Changes to a nanobody against a bacterial alkyl sulfatase

The starting design was a 115-residue nanobody modelled against helices and loops of a bacterial alkyl sulfatase. All structures and binding outcomes here are computed predictions, and none was measured. Residues are numbered sequentially along each chain, not by an antibody scheme.

Target sequence: MGGEQEAIKKAQADFDKGNYRWVAEVLKHVVFANPESGKGKALLADAYEQMGYQAESGPWRSVYLQGAYELRNGTPSAGGTNVASPDIIKNMPPEMLFDYLAMRILPEKAAGKAFVMNLNFTDLDEKYSLYVENSVLNHTTKIAEKPDVALVLTKATLDDVQLGNITLEKAIADGQIKLDGNPQVLKDFVGMLDNFNFWFNIVTP

Starting nanobody: QLQLVESGGGLVQAGGSMRLSCAASRNIEYLVMGWHRQAPGKQRELVAKIEDDSTDYADSVKGRFTISRDNTKNTVYLQMNSLKVEDTAVYYCAAAGFLSPLPYWGQGTQVTVSS

Backbone model:
Amino acid sequence: MGGEQEAIKKAQADFDKGNYRWVAEVLKHVVFANPESGKGKALLADAYEQMGYQAESGPWRSVYLQGAYELRNGTPSAGGTNVASPDIIKNMPPEMLFDYLAMRILPEKAAGKAFVMNLNFTDLDEKYSLYVENSVLNHTTKIAEKPDVALVLTKATLDDVQLGNITLEKAIADGQIKLDGNPQVLKDFVGMLDNFNFWFNIVTP
Amino acid sequence: QLQLVESGGGLVQAGGSMRLSCAASRNIEYLVMGWHRQAPGKQRELVAKIEDDSTDYADSVKGRFTISRDNTKNTVYLQMNSLKVEDTAVYYCAAAGFLSPLPYWGQGTQVTVSS
């Protein structure tokens, strides 16, 4: 389509200016919409590679360079060990996490479910609404007035849950996460996620 | 960091049974643990997972395979009964924290089911 080719041309110009984060943001949508876009995938891989070189921490460098590798070569057929570093988890912004979670939705487990969850990250002073509908997860900073469930937590506490240091249930029981509304919604949300696919598997054929 | 080491694979006749083990290098109590498999020429597929006491299975193995874990030994098991030739694959142990973007994988163990 002309829209795809125009987006790639503009992204190439932005890449030549060193705007790699913006290039990656634009092109991940192009590649998601058309996984057969050879030029789109190549430029996205180049942007991730540059972001990996510029990363100040080894874990982020590894994530970006692995993403570039997978865009160029596909995911490995054999199970490689991807060592989850605490630094990757701790440094992942909520928006990136929500994009990851959106790619992990299992359509058969999400079928027929619709709900809204509000998240308030008090240590970041950031608030989000997550919408699940038609087996799709979307996020926004425009906060829903009547969510099905609302969580107040720190990003640090969420990091601990992701690292397997505490469960969501225990963090709620201990008061580290305040839950208001329907706790079954949170359970349903967790239950519809594929826990084991690496983030970049979706963007590689 | 977490290391996962699978064991118990090998050759078994169709209709037979086999038990796989996955030893973890740290406490797994708060992790989602799972088994995946990859047959030659096929994509890796989830076989079974266990989260706390809740289990989930691929349709192709329901009633034949059982996942379990022993948190005191940091070990996850896959009991495979009534094995079929199509169960032949490399079996991988996997672990992830809830909502984690980065799962851990073992190196895999070969299971071969002969007719």

In the binder's CDR3, Leu99 lay against target Leu101, Pro101 against target Ile89, Met92 and Tyr100, and Leu102 against target Ala84, Ile88 and Phe198. Residues from all three CDRs and the framework surrounded target Phe196, while CDR1 also reached the target loop from Gly164 to Thr167. Each variant was made from, and compared with, the best design so far, called the template.

1. E51Y replaced a CDR2 glutamate that had no steady contact with the target. The variant was predicted to bind more tightly and became the template. In a shifted pose, Tyr51 lay against target Lys187, Val190 and Gly191 and hydrogen-bonded to the Lys187 backbone. Tyrosine probably suited this helix because it can both cover nonpolar surface and offer a hydroxyl.

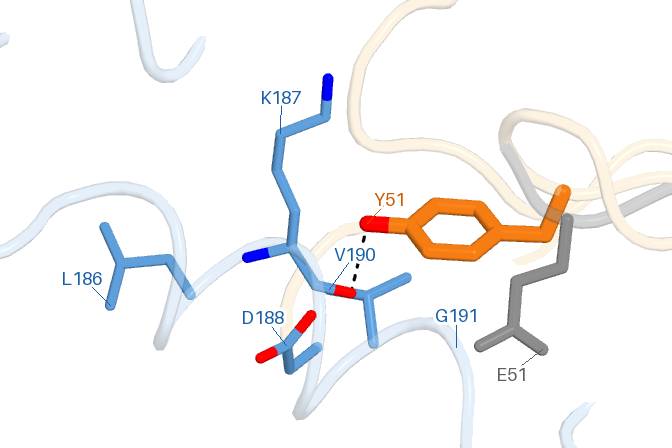
E51Y beside target Lys187, Val190 and Gly191, with the old side chain overlaid in gray, the new one in orange and target residues in blue. Here and below, any dashes link polar atoms that lie close in one sampled model; the text counts only contacts that most of the models share.

2. Y51K and S100F changed that tyrosine and a CDR3 serine that touched target Gln162. This pair ranked far worse and was dropped. No reliable pose emerged, so contacts could not explain the result or separate the two changes.

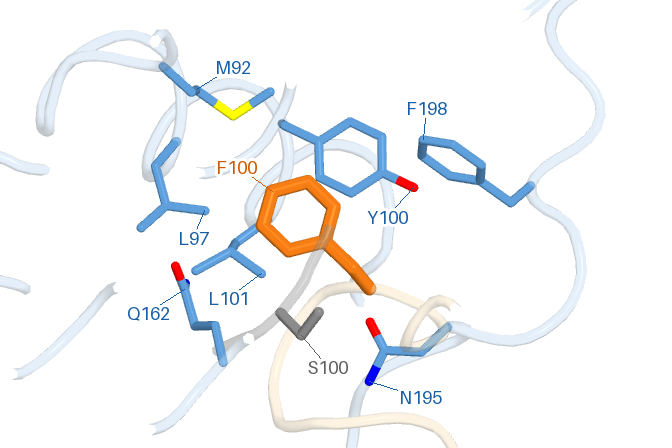
S100F laid onto the template's pose, near target Met92, Leu97, Tyr100 and Gln162.

3. Y51R put arginine in place of the ring lying on target Lys187, Val190 and Gly191. Binding was predicted to weaken, and Tyr51 stayed. The binder shifted, with Arg51 forming a salt bridge to target Glu169. The new charge pair apparently did not repay the loss of the tyrosine's helix contacts.

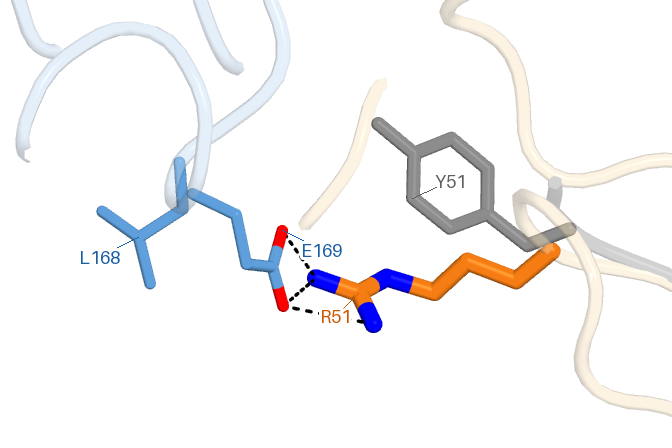
Y51R near target Leu168 and Glu169, with the old binder laid onto the new pose.

4. G34F added a ring at a CDR1 glycine that only grazed target Phe196. The result was expected to be a weaker binder and was set aside. Phe34 reached target Asn195 and Phe196, but binder Val32 and Lys49 lost contact with Phe196, suggesting that the ring crowded an already occupied site.

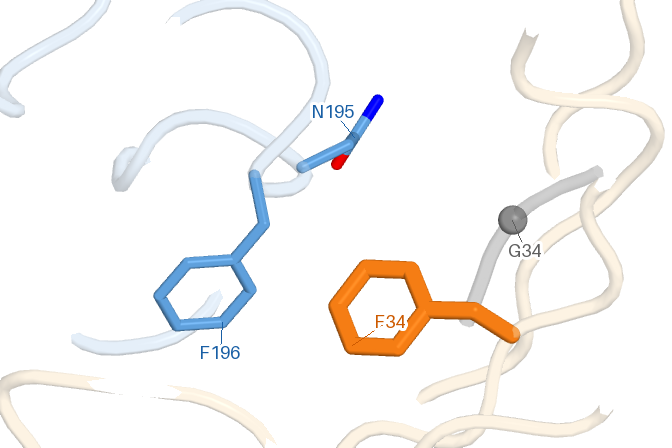
G34F beside target Asn195 and Phe196.

5. S54I and S100I replaced a CDR2 serine hydrogen-bonded to target Lys109 and the CDR3 serine next to target Gln162. Together they were predicted to impair binding, so the template stood. Ile54 found no steady partner. Ile100 met target Met92, Leu97 and Gln162, but the pose moved and binder Pro101 left target Ile89 and Met92. Either the lost hydrogen bond or the displaced proline could have been responsible.

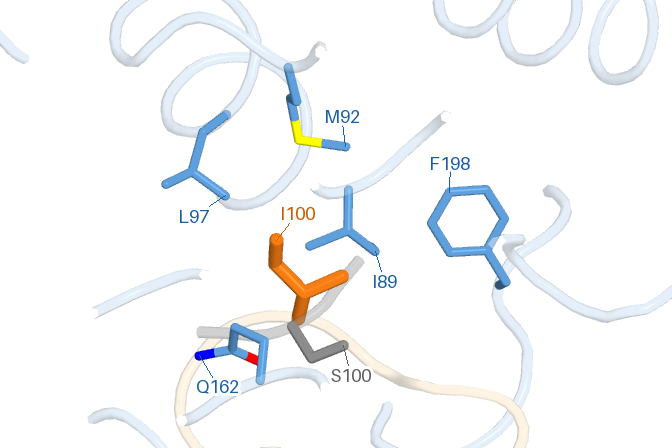
S100I among target Ile89, Met92, Leu97 and Gln162.

6. P101S and L102P altered CDR3 where Pro101 touched target Ile89, Met92, Leu97 and Tyr100, and Leu102 touched target Ala84, Ile88 and Phe198. The variant was predicted to bind far more weakly and was discarded. In a new pose, Ser101 hydrogen-bonded to the backbone of target Gln162, and Pro102 met target Ala84 and Ile89. Reduced hydrophobic cover was a likely cause, and moving the proline may also have reshaped the loop.

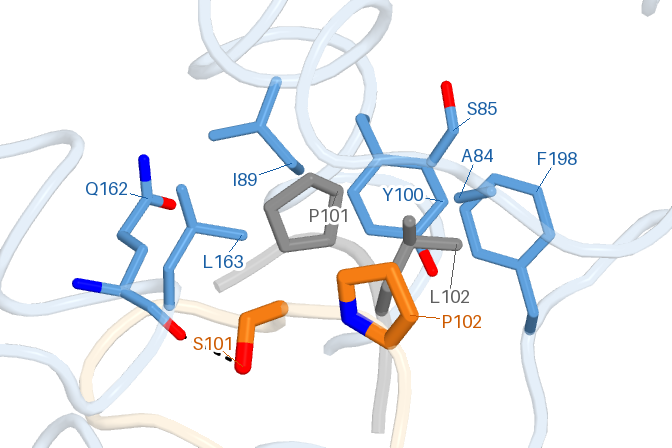
P101S and L102P with target Ala84, Ile89, Tyr100 and Gln162.

7. Y51K, now alone, removed the tyrosine that rested on the target helix at Lys187. It ranked far worse than the template and was not kept. Again no dependable pose was found. Lysine here was thus enough for a loss like that of variant 2, perhaps because it gave up the ring and brought positive charge toward target Lys187.

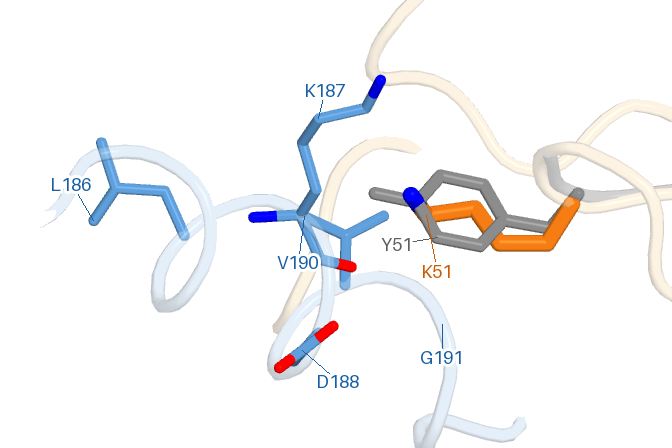
Y51K laid onto the template's pose, beside target Lys187, Val190 and Gly191.

8. G34M placed a flexible side chain at the glycine bordering target Phe196. Weaker binding was predicted, and glycine was retained. Met34 touched target Asn195 and Phe196, while the pose shifted and binder Val32 and His36 lost Phe196. As with phenylalanine, added bulk seemed to displace existing contacts.

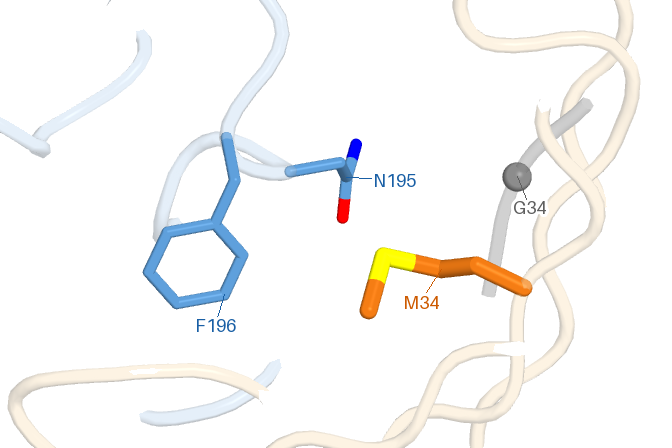
G34M beside target Asn195 and Phe196.

9. V32W and F98Q changed a CDR1 valine on target Phe196 and a CDR3 ring nestled among target Leu151, Leu158, Leu168, Leu186 and Val190. The variant ranked about the same, leaving the template in place. With the binder repositioned, Trp32 met target Lys109, Gly191 and Asn195, and Gln98 hydrogen-bonded to target Glu169 and the Leu168 backbone. These gains may have offset the lost hydrophobic contacts, though neither change was tested alone.

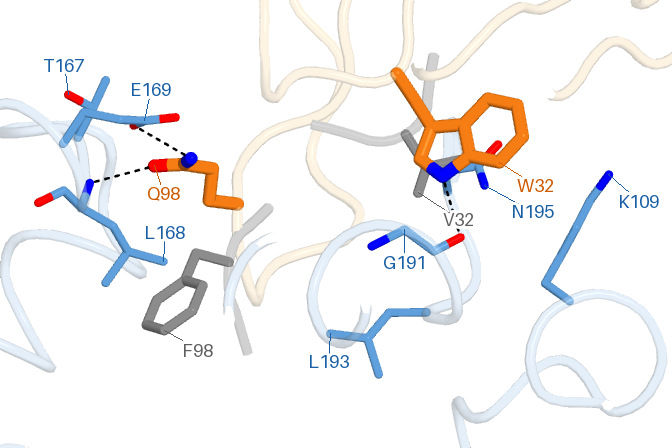
V32W and F98Q with target Lys109, Leu168, Glu169, Gly191 and Asn195.

10. A96I and P103H changed two CDR3 residues on target Phe196, the alanine also touching target Asn195 and the proline target Phe198. Predicted binding was essentially unchanged, and neither was carried forward. Ile96 kept the alanine's partners, whereas His103 lay against target Val83. Contacts appeared to be exchanged without net benefit.

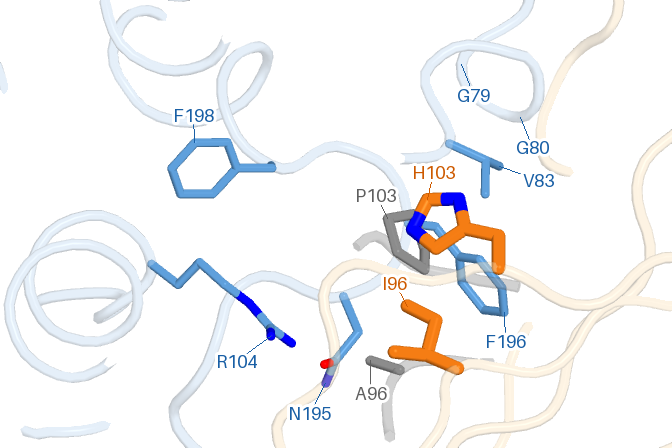
A96I and P103H near target Val83, Asn195, Phe196 and Phe198.

11. S100Q lengthened the CDR3 residue resting on target Gln162. This variant was expected to be a stronger binder and became the template. Gln100 only brushed target Leu101 and Gln162, so its own contacts did not explain the gain. Nearby adjustments may have mattered, as binder Phe98 reached target Met117 and binder Tyr104 reached target Gln162, although other contacts were lost.

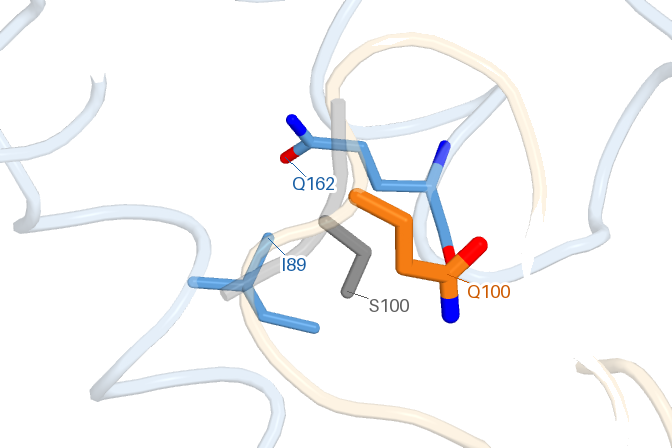
S100Q with target Ile89 and Gln162.

12. L99I substituted an isomer for the CDR3 leucine that touched target Leu101, Leu158 and Phe189 and whose backbone hydrogen-bonded to target Gln162. The change was predicted to impair binding greatly and was rejected. Ile99 met target Leu97, Tyr100, Leu101 and Gln162 in a shifted pose, and binder Tyr51 lost its hydrogen bond to target Lys187. Branching closer to the backbone probably fitted poorly here, with effects that spread beyond the loop.

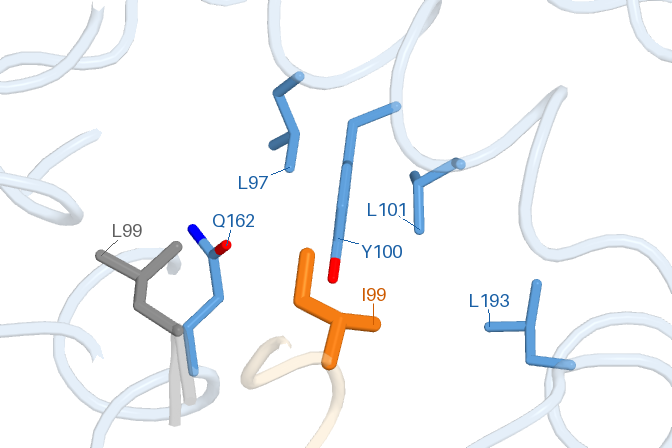
L99I near target Leu97, Tyr100, Leu101 and Gln162, with the old binder laid onto the new pose.

13. Y30N and D56E replaced a CDR1 tyrosine lying against target Glu169 and Lys187 and a CDR2 aspartate salt-bridged to target Lys109. The pair ranked better, and both entered the template. Asn30 hydrogen-bonded to target Glu169, while Glu56 preserved the salt bridge. A compact polar partner for the carboxylate, a longer reach to the lysine, or both could have helped.

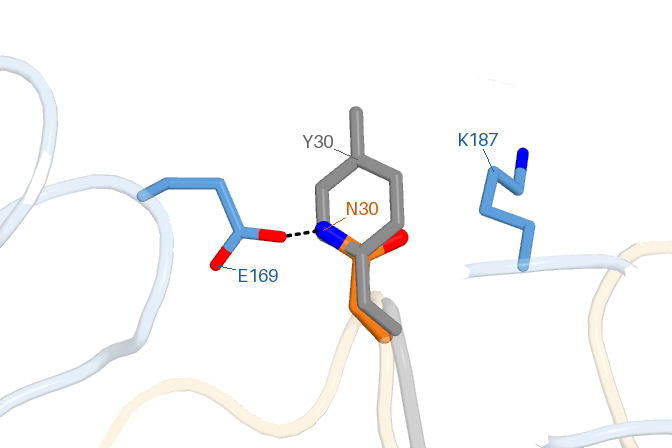
Y30N beside target Glu169 and Lys187.

14. E56V and G97F changed the glutamate paired with target Lys109 and a CDR3 glycine in faint contact with target Val190. Far weaker binding was predicted, and the template was kept. Val56 touched target Lys109 and Gly191 but could form no salt bridge, and Phe97 lay along target Gln162 to Gly164. The pose moved, breaking backbone hydrogen bonds from the binder's N-terminus to target Leu163 and Asn165. Lost charge and added bulk were both plausible causes.

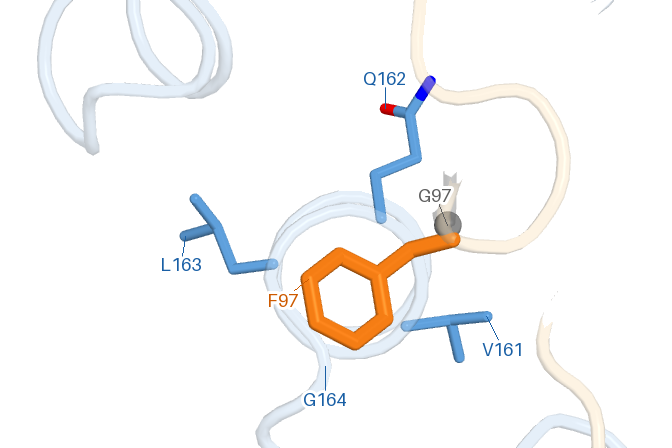
G97F near target Gln162, Leu163 and Gly164, with the old binder laid onto the new pose.

15. A95L and P103F enlarged two CDR3 residues: Ala95 scarcely reached target Phe196, while Pro103 rested on it and shared a backbone hydrogen bond with target Ala84. The variant was expected to be a much weaker binder and was dropped. Leu95 still made little contact, Phe103 met target Asn195 and Phe196, and the same N-terminal bonds were lost as the binder shifted. The base of the loop may have lacked room for the combined bulk.

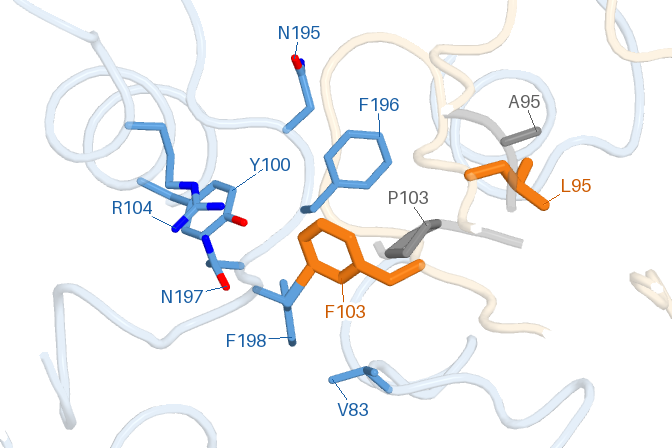
A95L and P103F near target Val83, Asn195, Phe196 and Phe198.

16. Q100F and L102F introduced two rings into CDR3, where Gln100 lightly touched target Ala84, Leu101 and Gln162, and Leu102 lay on target Asn82, Val83, Ala84 and Ile88. They were predicted to improve binding and were adopted. Phe100 settled against target Val161 and Gln162. Phe102 kept most of the leucine's partners and added target Trp60, Val63, Met92, Tyr100 and Phe198. Fuller occupation of this hydrophobic pocket was a likely contributor, but neither change was isolated.

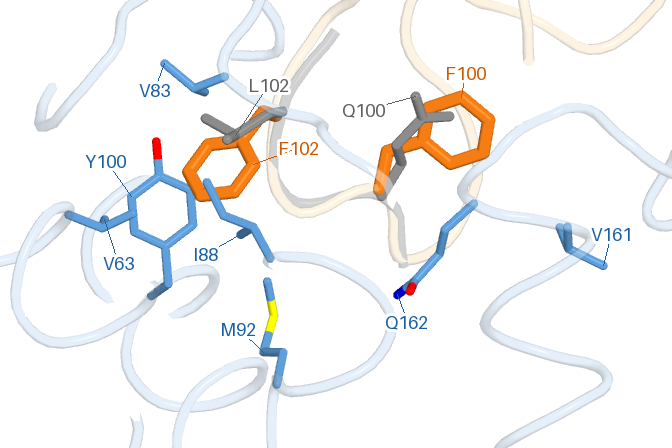
Q100F and L102F among target Val63, Ile88, Met92, Tyr100, Val161 and Gln162.

Variant 16 was the best design overall. It carried Y30N, E51Y, D56E, S100F and L102F relative to the start, ranked far better than that design, and had a confidently predicted interface.

Final nanobody: QLQLVESGGGLVQAGGSMRLSCAASRNIENLVMGWHRQAPGKQRELVAKIYDDSTEYADSVKGRFTISRDNTKNTVYLQMNSLKVEDTAVYYCAAAGFLFPFPYWGQGTQVTVSS

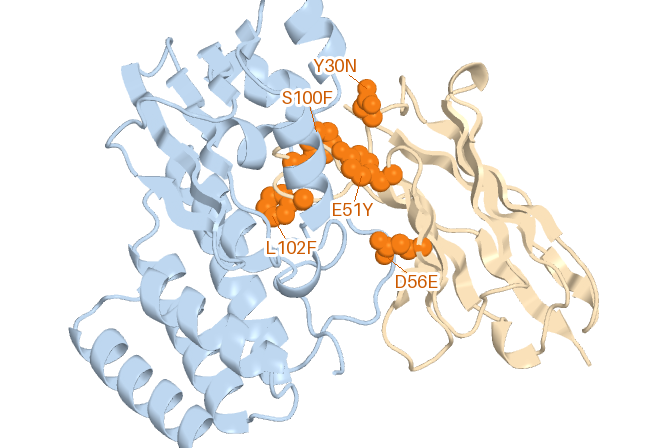
The final complex, with the target in pale blue, the binder in pale orange and the side chains that differ from the start as orange spheres.

Against this target, the predictions favor a hydrophobic CDR3 of closely matched shape. It has leucine rather than isoleucine at 99, Pro101 on target Ile89, Met92 and Leu97, and phenylalanines at 100 and 102, the latter reaching target Trp60 and Val63. Binder Phe98 covers a leucine-rich patch, though glutamine was tolerated there alongside Trp32. Outside CDR3, they favor tyrosine at binder position 51 against the target's Lys187 helix and, tested as a pair, Asn30 facing target Glu169 with Glu56 facing target Lys109. They disfavor positive charge at 51 and bulk at 34, where target Phe196 is already enclosed. Paired changes also argue, less specifically, against enlarging binder positions 95 and 103 together, adding a ring at 97, or removing the polar partners of target Lys109 at 54 and 56.